# Nanobody variants against SecB

The target is the preprotein translocase subunit SecB from a Clostridiales bacterium.

Target sequence: MPTTSFKGYNIVEFSFANKLPPGAQIQLENKYQFNVKYASNKTCVGEMSIRVADRSNAESFFVSLLLRGVFTFTPGTAKEEIHIETYKTLFPYARAYISTVTAGAGIPPIIIPEVDIESQSIYRFDIKPKDS

Starting nanobody (numbered sequentially, not by an antibody scheme): QVQLQESGGGLVQAGGSLRLSCAASGTTSDIVEMGWYRQAPGKERELVAGIFDIGTPEYADSVKSRFTISRDNAKNTVYLQMNSLKPEDTAVYYCAADFLGDDEYTYWGQGTQVTVSS

Computed backbone of the complex, before any changes:
Amino acid sequence: MPTTSFKGYNIVEFSFANKLPPGAQIQLENKYQFNVKYASNKTCVGEMSIRVADRSNAESFFVSLLLRGVFTFTPGTAKEEIHIETYKTLFPYARAYISTVTAGAGIPPIIIPEVDIESQSIYRFDIKPKDS
Amino acid sequence: QVQLQESGGGLVQAGGSLRLSCAASGTTSDIVEMGWYRQAPGKERELVAGIFDIGTPEYADSVKSRFTISRDNAKNTVYLQMNSLKPEDTAVYYCAADFLGDDEYTYWGQGTQVTVSS
């Protein structure tokens, strides 16, 4: 039984640039950020920020997405558990959106790989990292 | 910072209906959920119904088929239509607004009495 309940999502911001000359070699670099903000002892919002950009020309070729999901959770659930579950729930929507809009932009669709945040204790907006 | 104005409570016979309203004023941009809680004498305050800013409603199991929550985003107002009322629904009903923030951050209305006679 999941400890969170997904209530819906929306795209907050999306931007795309492709200013590279024809035939340019592209080497993509992905940067992911995920944070959970709390509204009560039972409601939270996951914020997923993804940037895919050319390593050498990050401002000439990029895709940037900010996606927001609303969840409820069982009161008393550990925040680490909530972060992991909400990330896993939201990530497929971000992947689908980026692949769809890049295909619609006339380029080969970009399919972002999933990052395993269970093994990482990195940046979180609402929770101070352990040993900051 | 946020003020909640409730209306619509009262006395009604079992099987009857009431409609509660709650208007939010002030700084409302970070409200992620608005809804209704109730508290009967000697009991804990419990969620009755809520509606998230994305439009999804939620209901306590005891009211799910009888109560309907709706929201007018232009007026920052939520409505609770209560049908097929039972004596067990007797309580003070509180409007609540949940703010997105660091901690639990809920604004409460003053409460409106709903009394259902048998």

All structures and effects on binding described here are computed predictions, not measurements.

1. How does Leu100→Tyr, in CDR3, alter the way the nanobody recognises the target? Prediction: recognition is essentially unchanged. Leucine lies against SecB's Lys37 and Val45. Tyrosine keeps both contacts, reaches the target's Ala39 and Arg68, and hydrogen bonds to that arginine. The site seems to have room for a ring, but the extra contacts bring no clear advantage. The starting sequence remains the working design.

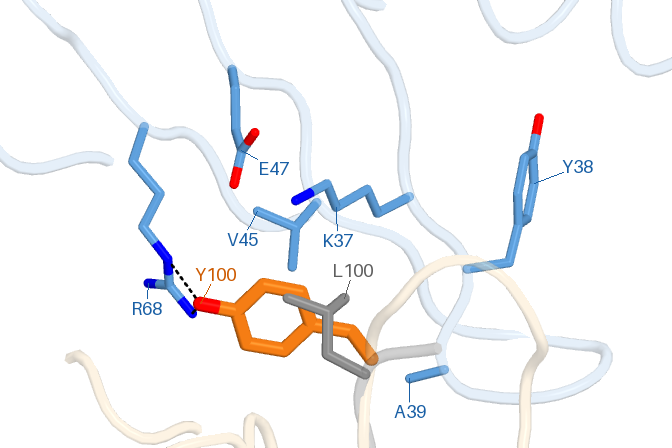
Leu100→Tyr near Lys37, Ala39, Val45 and Arg68, with the old side chain in gray, the new one in orange and target residues in blue. The close-ups each come from a single predicted structure, whose polar contacts are dashed; the text goes by what most predictions agree on, which may be fewer bonds.

2. Imagine a variant that differs from the working design only by Asp102→Glu, in CDR3. How would its affinity compare? Prediction: affinity is comparable. Neither side chain makes a lasting contact with SecB, so lengthening the acid by one carbon probably has little to act on. Asp102 stays.

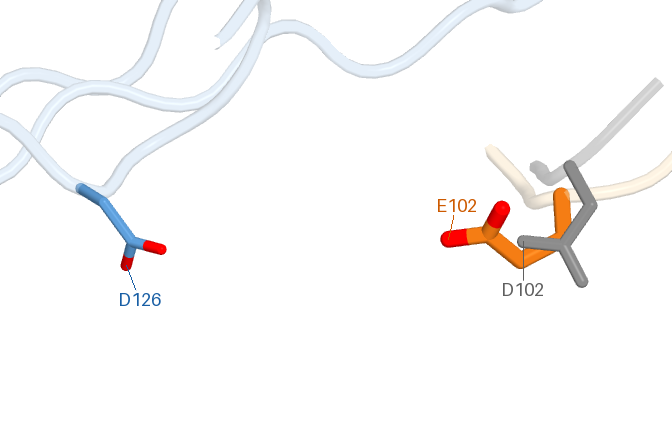
Asp102→Glu, shown with the target's Asp126.

3. What is the net effect on binding of Gly101→Val, in CDR3? Prediction: no net effect. Glycine forms a backbone hydrogen bond with the target's Tyr38, whereas valine only grazes that residue. Elsewhere, the nanobody's Asp98 gains a salt bridge to SecB's Lys42, and its Glu58 switches from that lysine to Lys7. These shifts may offset the lost bond. Gly101 stays.

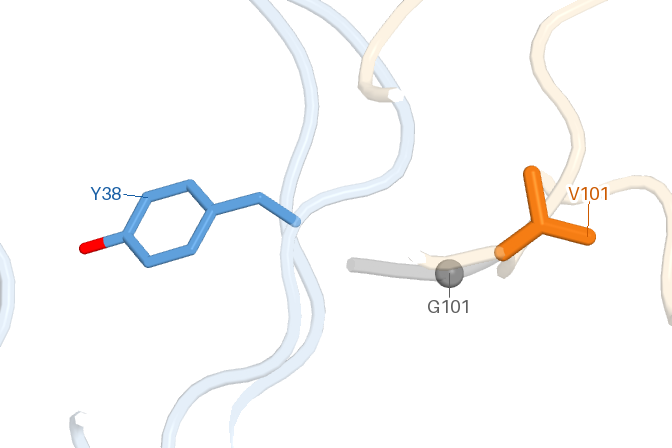
Gly101→Val beside the target's Tyr38.

4. Would Phe52→Tyr, in CDR2, strengthen the nanobody's grip? Prediction: no, it weakens the grip. Phenylalanine rests on SecB's Lys7, Thr43, Val70 and Thr72, while tyrosine keeps only Lys7 and Val70. A hydroxyl is costly to shield from water unless it finds a partner, and this one forms no hydrogen bond to the target, which may explain the loss. Phe52 is kept.

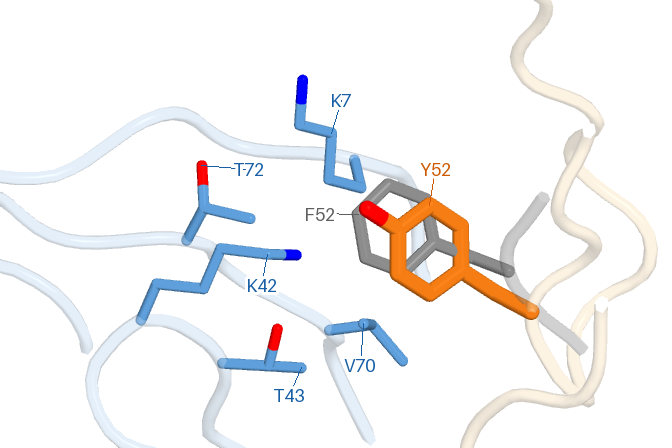
Phe52→Tyr among the target's Lys7, Lys42, Thr43, Val70 and Thr72.

5. How does Phe52→Leu alter recognition? Prediction: recognition worsens sharply. The variant cannot be placed reliably on SecB, so there are no new contacts to compare. Leucine is hydrophobic but smaller and branched, which suggests that the surface around the target's Val70 and Thr72 needs the breadth of a flat ring. The mutation is dropped.

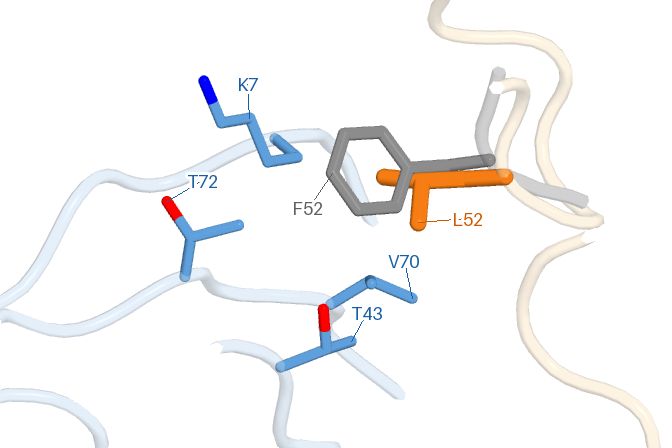
Phe52→Leu, shown with the target's Lys7, Thr43, Val70 and Thr72.

6. Suppose the working design carries Glu33→Asp, in CDR1. How would its affinity compare? Prediction: affinity is lower. Glutamate forms a salt bridge with SecB's Lys42 and a hydrogen bond with Thr43, and aspartate retains only the salt bridge. The shorter side chain may hold its charge in a less comfortable spot, though the contacts alone do not establish the cause. Glu33 stays.

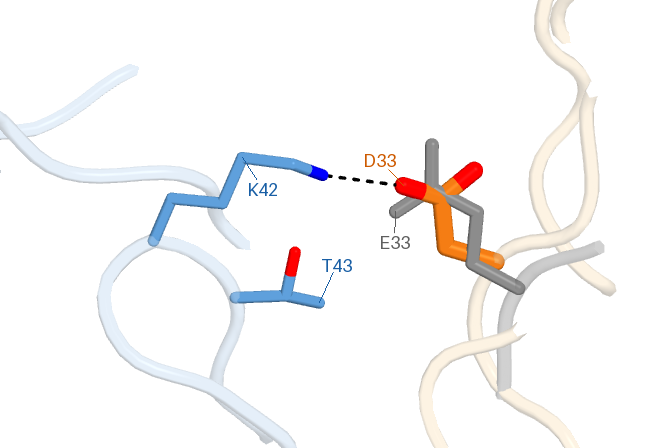
Glu33→Asp next to the target's Lys42 and Thr43.

7. What is the net effect of Asp53→Tyr/Asp98→Gln/Leu100→Asp, spanning CDR2 and CDR3? Prediction: a large net loss in binding. No dependable model of the complex emerges. In the working design, Asp53 pairs with SecB's Arg68, Asp98 touches Ala39 and hydrogen bonds to Ser40, and Leu100 covers Lys37 and Val45. Removing two acids and putting a charge beside a valine could each do harm, but their effects cannot be separated. None is kept.

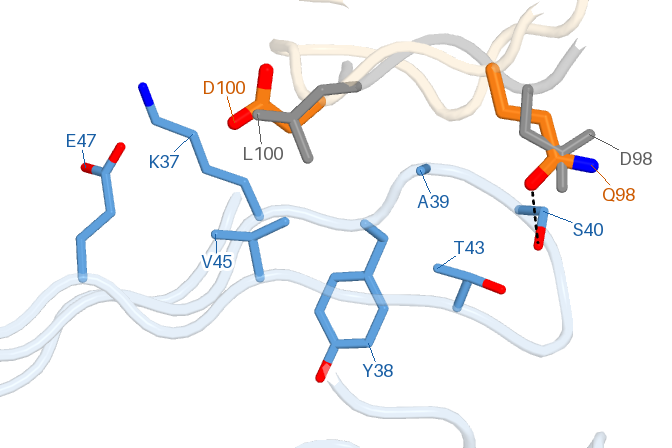
Leu100→Asp and Asp98→Gln, shown with target residues including Lys37, Ala39, Ser40 and Val45.

8. Would Tyr105→Lys, in CDR3, strengthen the grip? Prediction: yes, it strengthens binding. Tyrosine only brushes SecB's Ala39, and lysine has no persistent contact with the target. The nanobody's Phe52 also loses touch with the target's Thr43, so the contacts do not explain the gain. This variant becomes the working design.

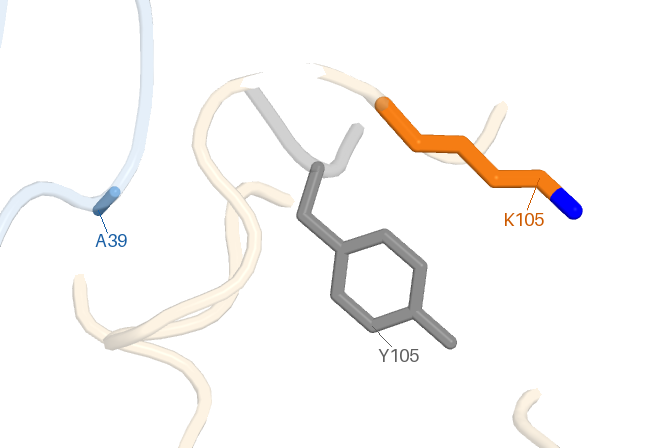
Tyr105→Lys near the target's Ala39.

9. How does Phe99→Ile, in CDR3, alter recognition? Prediction: recognition improves. Both side chains merely skim SecB's Tyr38 and Ala39, but the contacts around them change. The nanobody's Asp98 now hydrogen bonds to the target's Ser40 and forms a salt bridge with Lys42, and its Val32 meets the target's Thr43. The Glu58 salt bridge to SecB's Lys42 and the Gly101 backbone bond to its Tyr38 are lost. The benefit is probably indirect, through how CDR3 settles. Ile99 joins Lys105 in the working design.

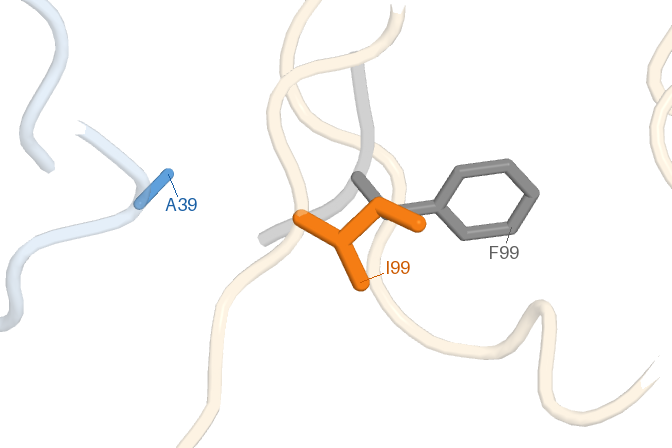
Phe99→Ile near the target's Ala39.

10. Imagine a variant that differs only by Val32→Leu, in CDR1. How would its affinity compare? Prediction: affinity is roughly unchanged. Valine contacts SecB's Ala39, Thr43 and Val45, and the longer leucine adds Cys44 and Val70. Meanwhile, the nanobody's Glu33 loses its hydrogen bond to the target's Thr43, and its Ile54 leaves the target's Lys7. Either hydrophobic side chain appears to serve, and Val32 stays.

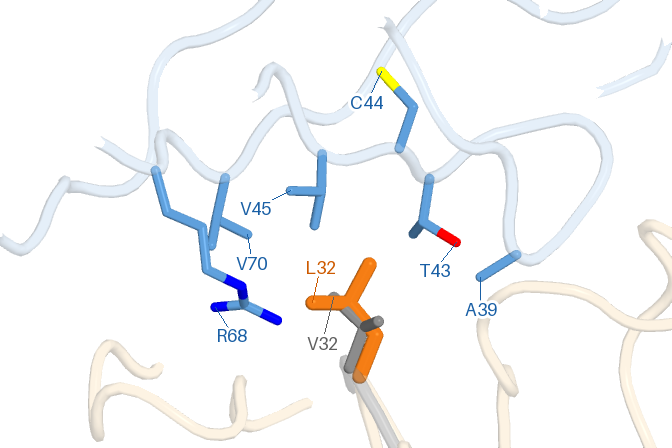
Val32→Leu against the target's Ala39, Thr43, Cys44, Val45 and Val70.

11. What is the net effect of Phe52→Trp/Ile99→Val/Leu100→Phe? Prediction: a large net loss in binding. The variant has no trustworthy placement on SecB. Tryptophan may be too bulky where Phe52 meets the target's Lys7, Val70 and Thr72. That is plausible because Ile99 makes little contact and position 100 has already tolerated a ring, but no mutation here is tested alone. All are discarded.

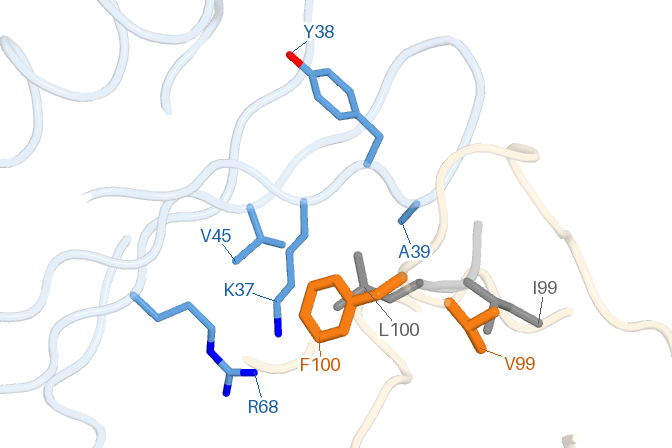
Leu100→Phe and Ile99→Val, shown with the target's Lys37, Tyr38, Ala39, Val45 and Arg68.

12. Would Val32→Leu/Glu33→Phe/Pro57→Thr, spanning CDR1 and CDR2, strengthen the grip? Prediction: yes, binding strengthens. Leu32 again extends to SecB's Cys44 and Val70. Phe33 gives up glutamate's bonds to the target's Lys42 and Thr43 and only grazes the threonine, so those bonds appear dispensable here. Position 57 has no stable target contact before or after. Framework Tyr37 of the nanobody now hydrogen bonds to SecB's Lys42, and Lys105 forms a backbone bond with SecB's Ala39. Leu32 alone was neutral, so the gain presumably needs one or both of the other mutations, but neither can be singled out. All three enter the working design.

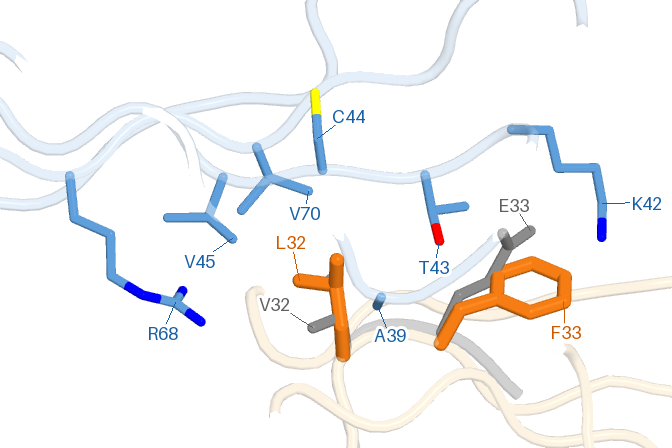
Val32→Leu and Glu33→Phe, shown with target residues including Lys42, Thr43, Val45 and Val70.

13. How does Phe52→Tyr alter recognition in this new background? Prediction: recognition worsens. This time tyrosine keeps all of phenylalanine's contacts, with SecB's Lys7, Val70 and Thr72, although the nanobody's Tyr37 loses its bond to the target's Lys42. A setback in both backgrounds suggests that the hydroxyl itself suits this site poorly, even when the ring's contacts survive. Phe52 remains.

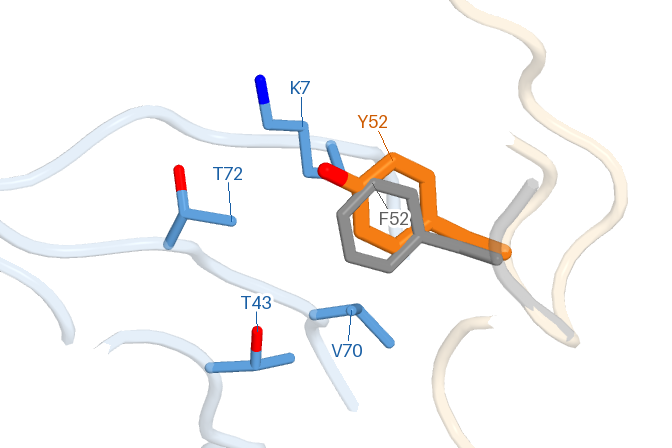
Phe52→Tyr among the target's Lys7, Thr43, Val70 and Thr72.

14. Consider a variant with Ile54→Glu/Thr56→Pro/Leu100→Tyr, in CDR2 and CDR3. How would its affinity compare? Prediction: affinity is much lower. No credible bound arrangement is found. Ile54 normally lies on SecB's Gly8 and Val70, an unpromising place for a charge. Thr56 hydrogen bonds to the backbone of the target's Lys7, and proline has neither a hydroxyl nor a backbone NH to offer. Tyr100 was neutral in the starting design, so suspicion falls on the CDR2 pair, without distinguishing between them. The working design is unchanged.

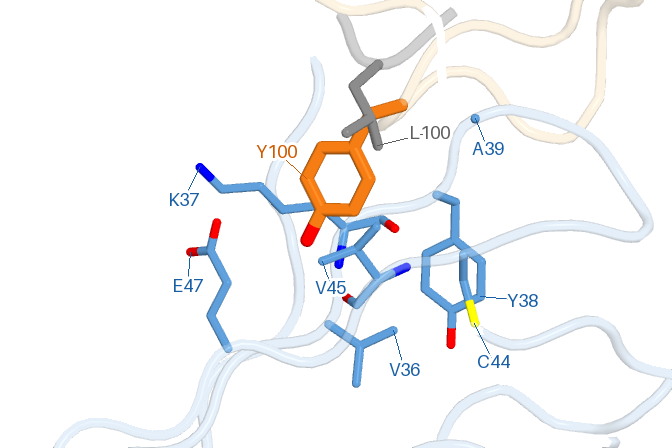
Leu100→Tyr, with the variant laid onto the earlier design's pose near the target's Lys37, Tyr38, Ala39 and Val45.

15. What is the net effect of Leu32→Asn? Prediction: a large net loss in binding. Leucine spans SecB's Ala39, Thr43, Cys44, Val45 and Val70, whereas asparagine retains only Ala39. The nanobody's Ile99 and Gly101 gain backbone bonds to the target's Ala39 and Tyr38 respectively, while its Lys105 loses the one to Ala39. Asparagine is close to leucine in size, so its polarity is the likely problem on this largely nonpolar patch. Leu32 is kept.

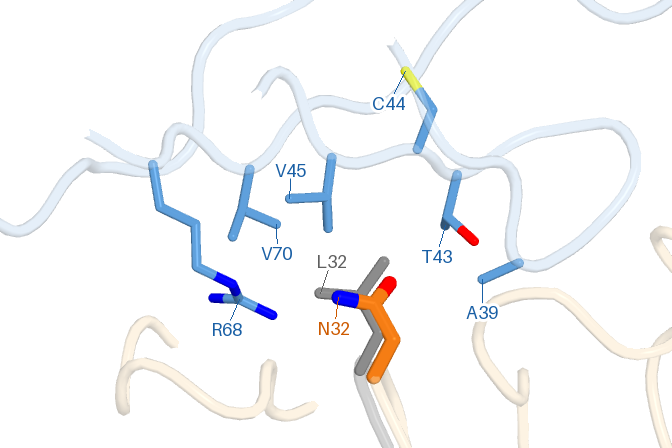
Leu32→Asn, shown with the target's Ala39, Thr43, Cys44, Val45 and Val70.

16. Would Leu32→Val strengthen the grip? Prediction: no, binding stays roughly where it was. Valine keeps all of leucine's contacts except SecB's Cys44. The nanobody's Tyr37 and Lys105 lose their hydrogen bonds to the target, so these seem unnecessary for the advantage of variant 12. Hydrophobic character at position 32 appears to matter more than exact length. The working design retains Leu32.

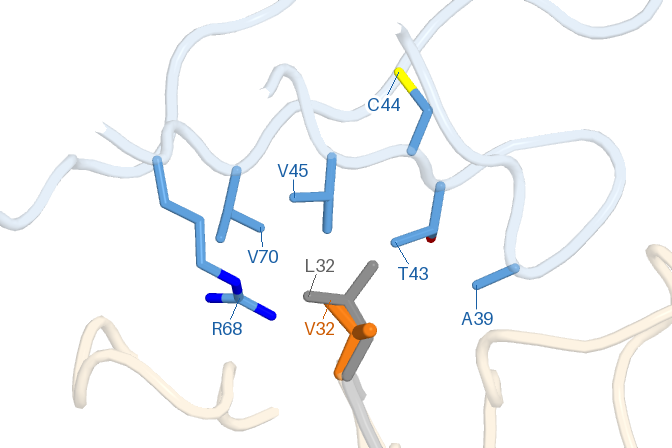
Leu32→Val against the target's Ala39, Thr43, Val45 and Val70.

The best design overall is variant 12, which carries Val32→Leu/Glu33→Phe/Pro57→Thr/Phe99→Ile/Tyr105→Lys. It is predicted to bind far better than the starting nanobody, and its interface is modelled with confidence.

Final sequence: QVQLQESGGGLVQAGGSLRLSCAASGTTSDILFMGWYRQAPGKERELVAGIFDIGTTEYADSVKSRFTISRDNAKNTVYLQMNSLKPEDTAVYYCAADILGDDEKTYWGQGTQVTVSS

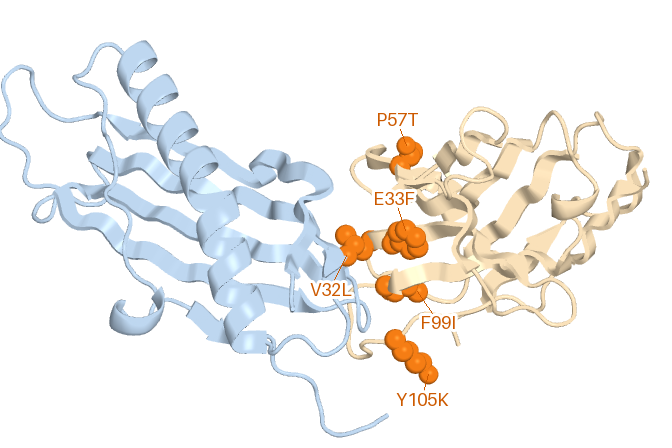
The final complex, with SecB in pale blue, the nanobody in pale orange and the side chains that differ from the start as orange spheres.

The predictions favor a binder that covers the strand surface around SecB's Val45 and Val70 with nonpolar side chains. The clearest preferences are leucine or valine at nanobody position 32 and phenylalanine at 52. Ile54 and Leu100 extend that cover, and tyrosine at 100 is tolerated in the starting background.

Polar contacts surround this core in the final model. The nanobody's Asp53, Glu58 and Glu104 form salt bridges with the target's Arg68, Lys7 and Lys79 respectively. Its Thr56 bonds to the backbone of SecB's Lys7, and its Asp98 to SecB's Ser40 and Thr43. None of these positions was mutated alone, so their individual worth is uncertain. The predictions also favor Ile99, Lys105 and the pairing of Phe33 with Thr57, although these side chains have little direct contact with the target.

They disfavor polar asparagine at 32, tyrosine or leucine at 52, and aspartate in place of glutamate at 33. Tryptophan at 52, proline at 56 and acids at 54 or 100 also deserve caution, though each fared badly only alongside other mutations.